# Minibinder mutations against a Microvirgula DUF488 domain-containing protein

Target sequence: MSDCHIVSARVYAPADWPAGHRVLVDRLWPRGVRKAALEGVEWNRAVAPSTGLRQAWHAGELDPRGFALAYCNELAAAPDGWRPLLAGLARGETLVLLTAVRDVAHSHVPVLEQFLRARLAMPGDALASPVCYAPELDGKRRD

Starting binder sequence: QKEDKIKLSVNIIPIGGYEILLLQIVTKEKGIESLVAGLFSRNESDEEILKFIIRSVARFLKKYGIKRSPNTEKEMDKIFEQIKELKKKR

Co-folded model of the target and the binder:
Amino acid sequence: MSDCHIVSARVYAPADWPAGHRVLVDRLWPRGVRKAALEGVEWNRAVAPSTGLRQAWHAGELDPRGFALAYCNELAAAPDGWRPLLAGLARGETLVLLTAVRDVAHSHVPVLEQFLRARLAMPGDALASPVCYAPELDGKRRD
Amino acid sequence: QKEDKIKLSVNIIPIGGYEILLLQIVTKEKGIESLVAGLFSRNESDEEILKFIIRSVARFLKKYGIKRSPNTEKEMDKIFEQIKELKKKR
Repeated sequence: MSDCHIVSARVYAPADWPAGHRVLVDRLWPRGVRKAALEGVEWNRAVAPSTGLRQAWHAGELDPRGFALAYCNELAAAPDGWRPLLAGLARGETLVLLTAVRDVAHSHVPVLEQFLRARLAMPGDALASPVCYAPELDGKRRD
Repeated sequence: QKEDKIKLSVNIIPIGGYEILLLQIVTKEKGIESLVAGLFSRNESDEEILKFIIRSVARFLKKYGIKRSPNTEKEMDKIFEQIKELKKKR
């Protein structure tokens, strides 16, 4: 999809950050990073892997395929974190996914990117309608 | 149960020789969307893919009290054929 610009960068290399909507997609705050250093960066913990999934991954309990499947289903179950990101992408804005993970290519970030690209390419009342973020969604709170 | 029309959409996320099918299930009247991911080898049998579609849709309909209808059957048939075509072109 030629108009969908999702890029990633490490949170520790701000000189390398492209212009765009900058979103930190880690569950934990990056070690050694002051809040002032991330001025203008949205911290979106809702799209990060759950604590349990992250722990299972680091413990070697999942291979990359199992991690990707579990993570995709976590994203699918909690759309409030990523639906606003799709709205920006649909308008042609660049999304910059920031992470503290050392090896970005083998982290959750490529999985998140591919999930967003796959969802954006689907026909979707969720993309075209603000109702997905409106009172109806508030009435279906994450209980 | 109340009859509501559903629409199904699918996309594929390739993962190192395997594929994740992302199935979207939406309703028009209730404004409900559900996404379900399933992991499949590139050579997965048609039966396993069909099981995934049927189980995912059945679970969705049960969760939201929606009656299975001819629209449901039509959408599932359409998506199954679309998945087969996508897998042929990769």

All structures and changes in binding described here were computed, not measured.

## p.Ser9Met, p.Ala37His and p.Leu39Lys

In this variant, the predicted interaction with the target was greatly weakened. On the binder's third strand, Ala37 had touched target Cys72 and made a backbone hydrogen bond to Asn73, while Leu39 had rested against target Arg65 and Leu69. Neither replacement kept a steady contact. On the first strand, Met9 met target Arg117 and Ala118 instead of Pro123, and the binder shifted. No single mutation could be blamed.

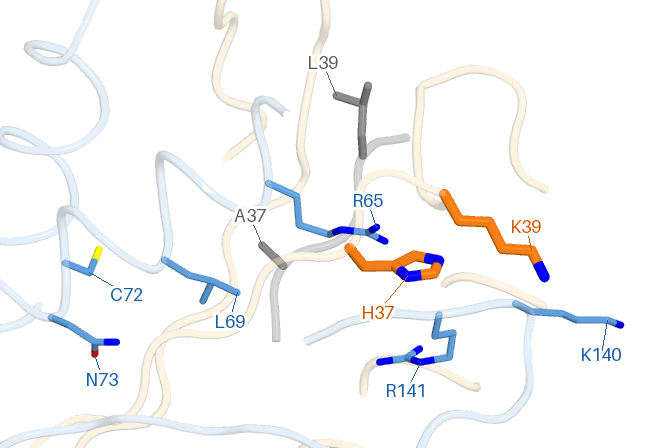
Close-up of p.Ala37His and p.Leu39Lys with target Arg65, Leu69, Cys72 and Asn73, showing old side chains in gray, new ones in orange and target residues in blue. Each close-up shows one of several predicted models, with close polar atoms joined by dashes; the description keeps to bonds found in a majority of the models.

## p.Asn11Trp, p.Leu22Ile and p.Gly38Trp

These mutations produced much weaker predicted binding. Trp11 reached target Ala121 but lacked Asn11's hydrogen bond to the backbone of target Ala118. On the second strand, Ile22 kept target Met122 and lost Phe115. Trp38, like the glycine before it, only grazed target Leu69, so its bulk added little contact in the shifted pose.

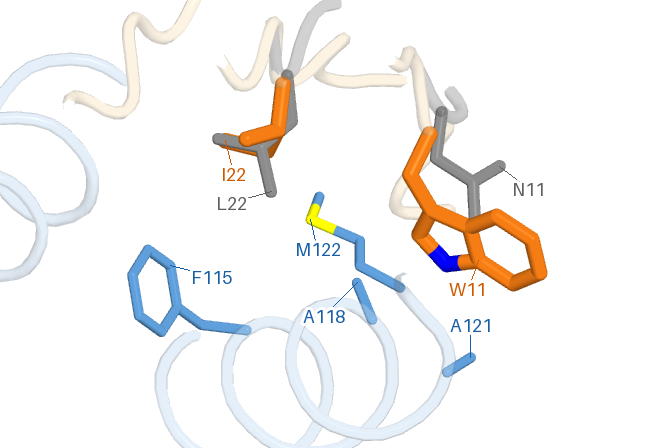
p.Asn11Trp and p.Leu22Ile with target Phe115, Ala118, Ala121 and Met122, the old binder overlaid on the new pose.

## p.Tyr18Glu

After p.Tyr18Glu, the binder showed a large loss in predicted affinity relative to the current lead, still the starting design. Tyr18, on the second strand, had both lain against target Arg65 and hydrogen-bonded to it. Glutamate formed a salt bridge instead, but the binder moved and lost contacts with target Cys72, Phe115 and the Ala118 backbone. The ring's broad surface apparently mattered more than a complementary charge.

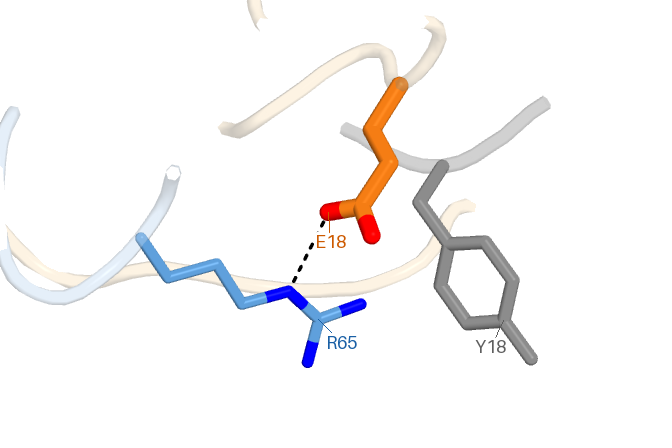
p.Tyr18Glu with target Arg65, the old binder overlaid on the new pose.

## p.Ile15Asn

With p.Ile15Asn, the binder was predicted to grip the target less well. Ile15, on the first strand, had only brushed target Ala68, and asparagine made no lasting contact. Even this marginal position seemed to prefer a nonpolar side chain beside the alanine's methyl group.

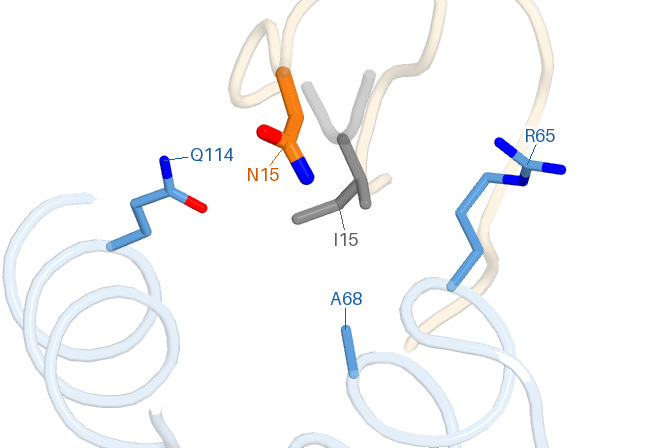
p.Ile15Asn with target Arg65, Ala68 and Gln114.

## p.Val36Asp

In the p.Val36Asp variant, the modelled interaction was weakened. Val36 had made only glancing contact with target Asn73; aspartate lost this, and the pose changed. So small a contact hardly explained the result. Valine favors β-strands and aspartate does not, so the third strand itself may have suffered.

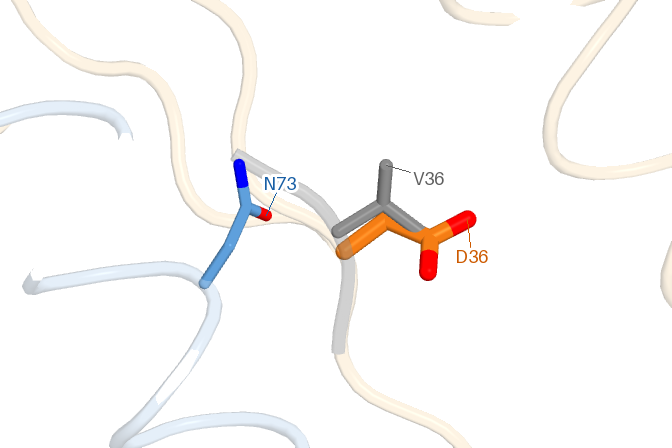
p.Val36Asp with target Asn73.

## p.Leu22Tyr

The p.Leu22Tyr mutation produced far weaker predicted binding. Leu22 had nestled against target Phe115 and Met122, and with tyrosine the complex could not be modelled reliably. A larger, rigid ring ending in a hydroxyl probably fitted this hydrophobic patch poorly.

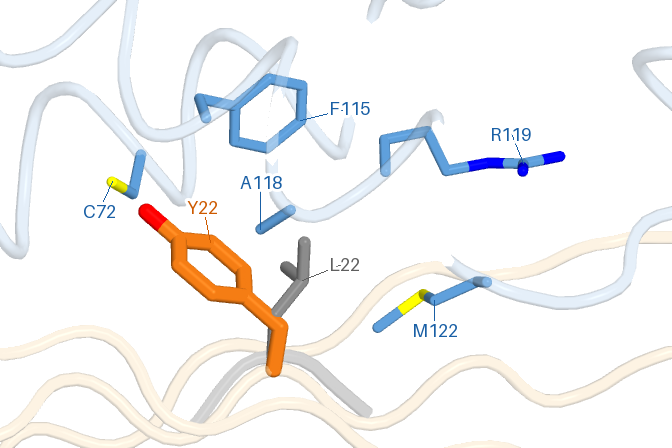
p.Leu22Tyr overlaid on the earlier pose, with target Phe115, Ala118 and Met122.

## p.Glu33Arg

After p.Glu33Arg, predicted affinity was about level with the current lead, which was retained. Glu33, on the third strand, had formed salt bridges with target Arg83 and Arg119, whereas arginine put a like charge near Arg119. The binder shifted, gaining a hydrogen bond from its Gln24 to target Arg119 and contacts with target Val111 and Ala68. These may have offset the lost bridges.

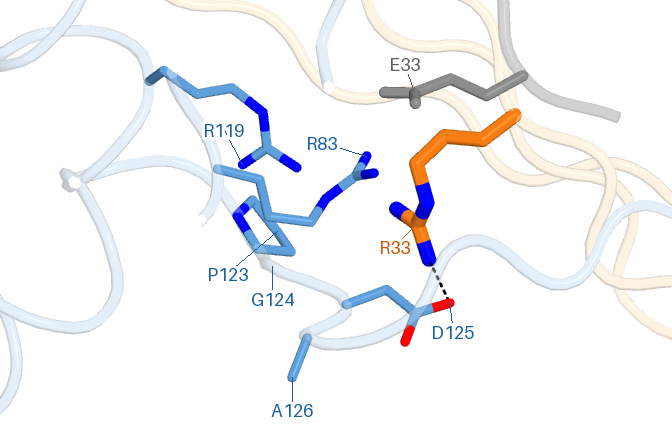
p.Glu33Arg with target Arg83, Arg119 and Asp125.

## p.Lys2Glu, p.Ile15Val and p.Gly16Glu

With these mutations, the binder was predicted to grip the target better, and the variant became the current lead. Val15 settled against target Arg65 and Ala68, where isoleucine had merely brushed Ala68. In the adjoining loop, Glu16 touched target Pro64 and made a backbone hydrogen bond to Arg65; glycine had made no steady contact. Binder position 2 lacked one both before and after. Closer contact with this target helix plausibly explained the gain, although no mutation was tested alone.

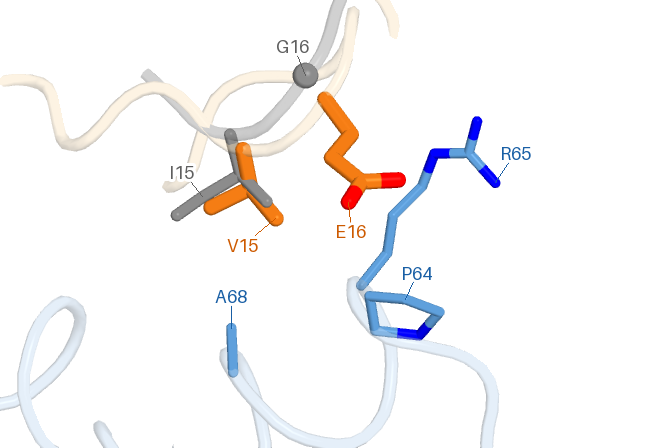
p.Ile15Val and p.Gly16Glu with target Pro64, Arg65 and Ala68.

## p.Ile13Thr, p.Glu16Ser and p.Val26Leu

In this variant, the predicted interaction was severely weakened, and no dependable pose emerged. Ile13, on the first strand, had covered target Gln114, Phe115 and Ala118, and Glu16 had touched target Pro64 and Arg65. Val26 had no steady partner. Putting a smaller, polar threonine beside the target's phenylalanine was a plausible cause, but this step did not isolate it.

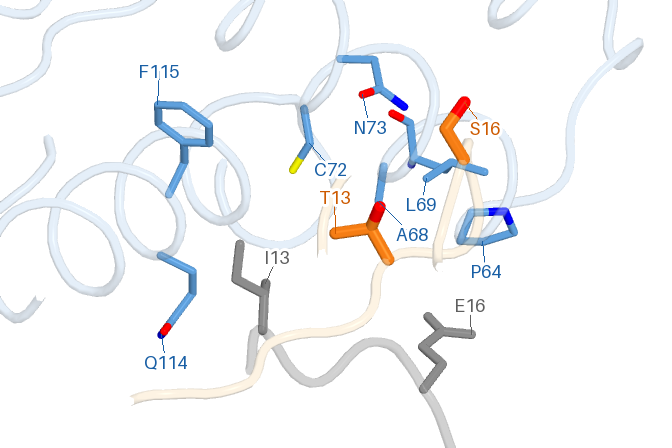
p.Ile13Thr and p.Glu16Ser overlaid on the earlier pose, with target Pro64, Gln114 and Phe115.

## p.Ser9Glu, p.Lys28Arg and p.Glu33Val

This combination produced much weaker predicted binding. Val33 touched target Tyr133 in place of the salt bridges to Arg83 and Arg119, and binder Leu35 lost target Arg119 as the pose moved. Glu9 leaned on target Pro123, which serine had only skimmed, while loop position 28 still made no steady contact. The disruption around target Arg119 may have contributed.

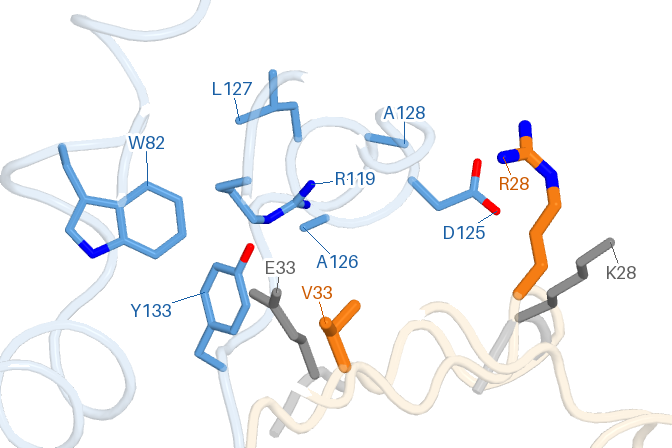
p.Glu33Val and p.Lys28Arg with target Trp82, Arg119 and Tyr133.

## p.Ile13Asn, p.Ile20Tyr and p.Glu33Tyr

After these mutations, predicted affinity fell far below that of the current lead, and the binder could not be placed with confidence. Every strand had a contact residue replaced: Ile13 by target Phe115, Ile20 by target Ala68, and Glu33 by target Arg83 and Arg119. Added polarity, added bulk or lost charge could each have been responsible.

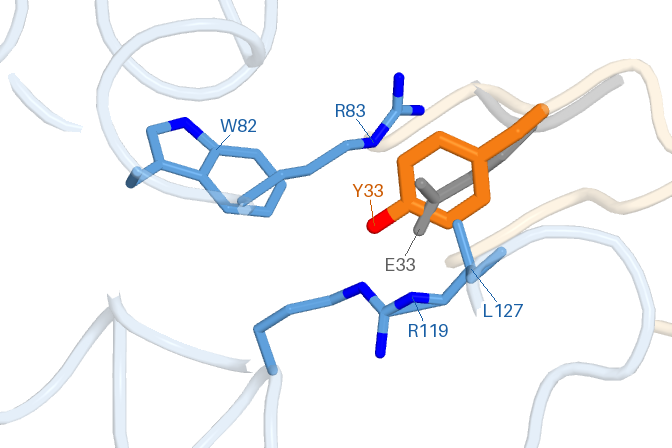
p.Glu33Tyr overlaid on the earlier pose, with target Trp82, Arg83 and Arg119.

## p.Leu22Met, p.Ile32Glu and p.Leu35Gln

With these mutations, the binder's predicted grip was far worse. Met22 touched target Cys72 rather than Phe115 and Met122. Leu35, on the third strand, had sat against target Ala76, Trp82 and Arg119, but polar Gln35 lost the tryptophan and only grazed the others. Position 32 had no steady partner in either form. The binder shifted, probably because hydrophobic packing had loosened at both former leucine sites.

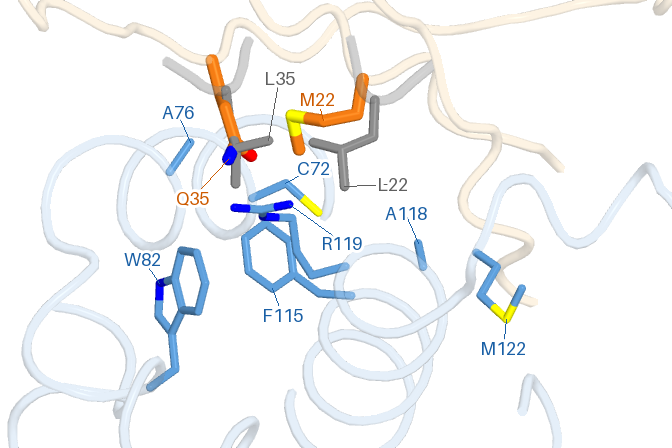
p.Leu35Gln and p.Leu22Met with target Cys72, Trp82, Phe115, Arg119 and Met122.

## p.Val10Gln, p.Glu16Asp and p.Ile32Ala

In this variant, the predicted interaction was roughly preserved, and the current lead stayed in place. Gln10 skimmed target Met122 as valine had, and Ala32 just reached target Leu127. Asp16 lost the contacts with target Pro64 and Arg65, while the shifted binder picked up others at target Cys72, Gln114 and Met122. The Glu16 contacts therefore appeared replaceable.

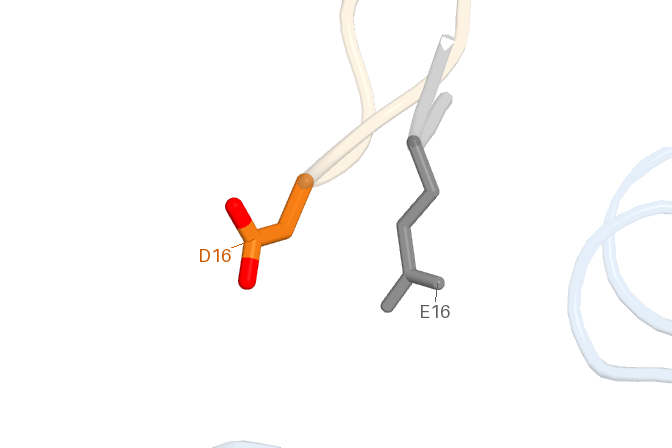
p.Glu16Asp, with the old binder overlaid on the new pose and no target residue near enough to draw.

## p.Ala37Pro

The p.Ala37Pro mutation produced tighter predicted binding and was carried forward in the current lead. Alanine's backbone hydrogen bond to target Asn73 gave way to a proline ring lying against target Leu69, Cys72 and Asn73. Proline has no backbone NH and often disrupts strands, but here its compact, nonpolar ring seemed to fit the target helix well enough to outweigh the lost bond.

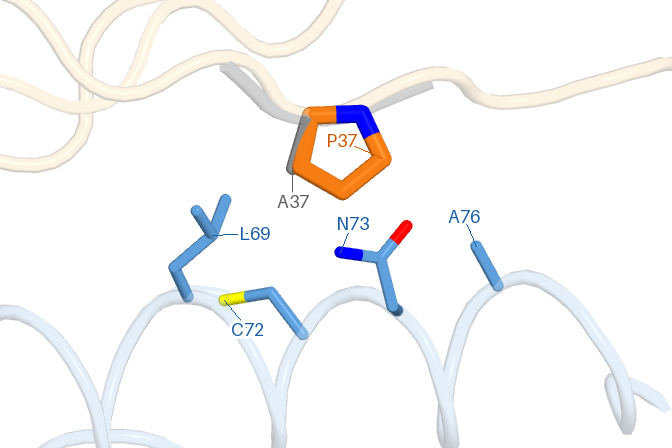
p.Ala37Pro with target Leu69, Cys72, Asn73 and Ala76.

## p.Asn11Tyr, p.Val15Arg and p.Glu33Gln

After these mutations, the binder showed a large predicted loss in affinity against the current lead. Tyr11, like tryptophan earlier, gained surface contact but lost the hydrogen bond to target Ala118. Arg15 left target Arg65 and Ala68 for faint contacts around Val111, and neutral Gln33 could form no salt bridges. The shifted binder also lost contacts with target Leu69 and Trp82. The mutations' separate effects remained unknown.

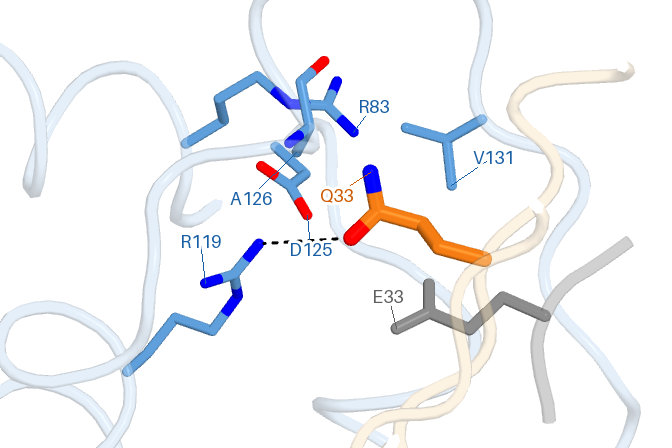
p.Glu33Gln with target Arg83, Arg119 and Val131.

## p.Leu22Lys

With p.Leu22Lys, the predicted grip was much worse, and modelling gave no trustworthy pose. Lysine would have brought a charge to target Phe115 and Met122, close to the positive Arg119. Together with the tyrosine result, this suggested that the site needed a nonpolar side chain of about leucine's shape.

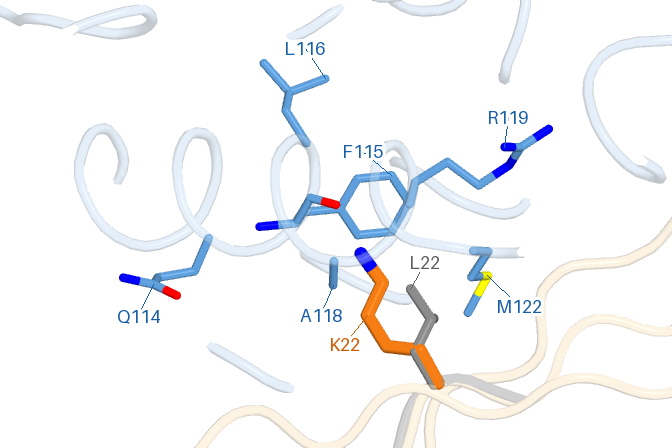
p.Leu22Lys overlaid on the earlier pose, with target Phe115, Arg119 and Met122.

## p.Pro37Asp

In the p.Pro37Asp variant, the computed interaction was greatly weakened. Aspartate held none of proline's contacts with target Leu69, Cys72 and Asn73. The binder moved, and its Glu33 lost the salt bridge to target Arg83. A carboxylate was probably costly to bury on a patch that had accepted alanine and favored proline.

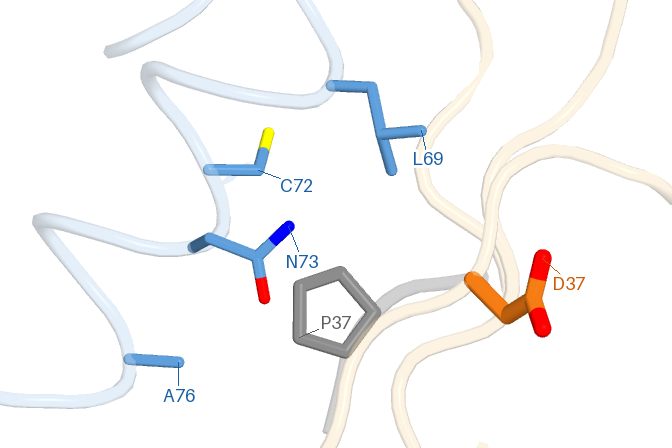
p.Pro37Asp with target Leu69, Cys72, Asn73 and Ala76.

## p.Glu33Phe

The p.Glu33Phe mutation produced far weaker predicted binding, with no reliable placement of the binder. Phenylalanine could not form salt bridges with target Arg83 and Arg119. Because arginine had been tolerated at this position, lost negative charge was unlikely to be the whole explanation. The site may instead have favored a flexible, charged side chain over a hydrophobic ring.

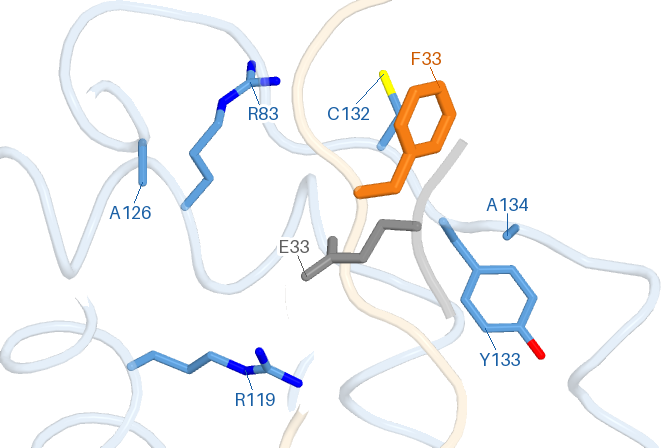
p.Glu33Phe with target Arg83, Arg119 and Tyr133.

## The resulting design

The best design carried p.Lys2Glu, p.Ile15Val, p.Gly16Glu and p.Ala37Pro. It was predicted to bind far better than the starting design, and its interface was modelled with confidence.

Final binder sequence: QEEDKIKLSVNIIPVEGYEILLLQIVTKEKGIESLVPGLFSRNESDEEILKFIIRSVARFLKKYGIKRSPNTEKEMDKIFEQIKELKKKR

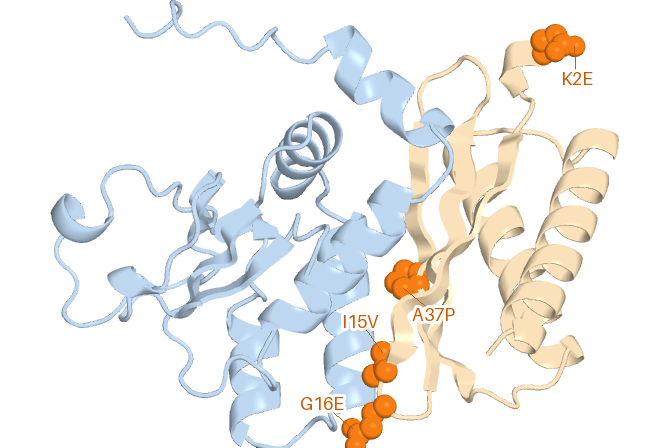
The whole final complex, with the target in pale blue, the binder in pale orange and the side chains that differ from the start as orange spheres.

## What the predictions favored

The predictions favored a largely nonpolar face of three strands laid across the target's helices. Binder Leu22 covered target Phe115 and Met122, and tolerated neither tyrosine nor lysine. Binder Ile13 met target Gln114, Phe115 and Ala118, while binder Leu35 met target Ala76, Trp82, Phe115 and Arg119. Polar replacements at these two positions fared badly, though only in combination with other mutations.

Along the target helix running from Pro64 to Asn73, the preferred side chains were a compact, nonpolar proline at binder position 37, aliphatic residues such as Val15, Ile20 and Leu39, and the Tyr18 ring against target Arg65. Polar contacts completed the interface: binder Asn11 bonded to the backbone of target Ala118, and binder Glu33 paired with target Arg83 and Arg119, although arginine there did about as well.

The changes to avoid were added bulk or charge at binder position 22, acids at 18, 36 or 37, asparagine at 15 and phenylalanine at 33. Large aromatics at position 11 were also suspect, having appeared only in variants with much weaker predicted binding.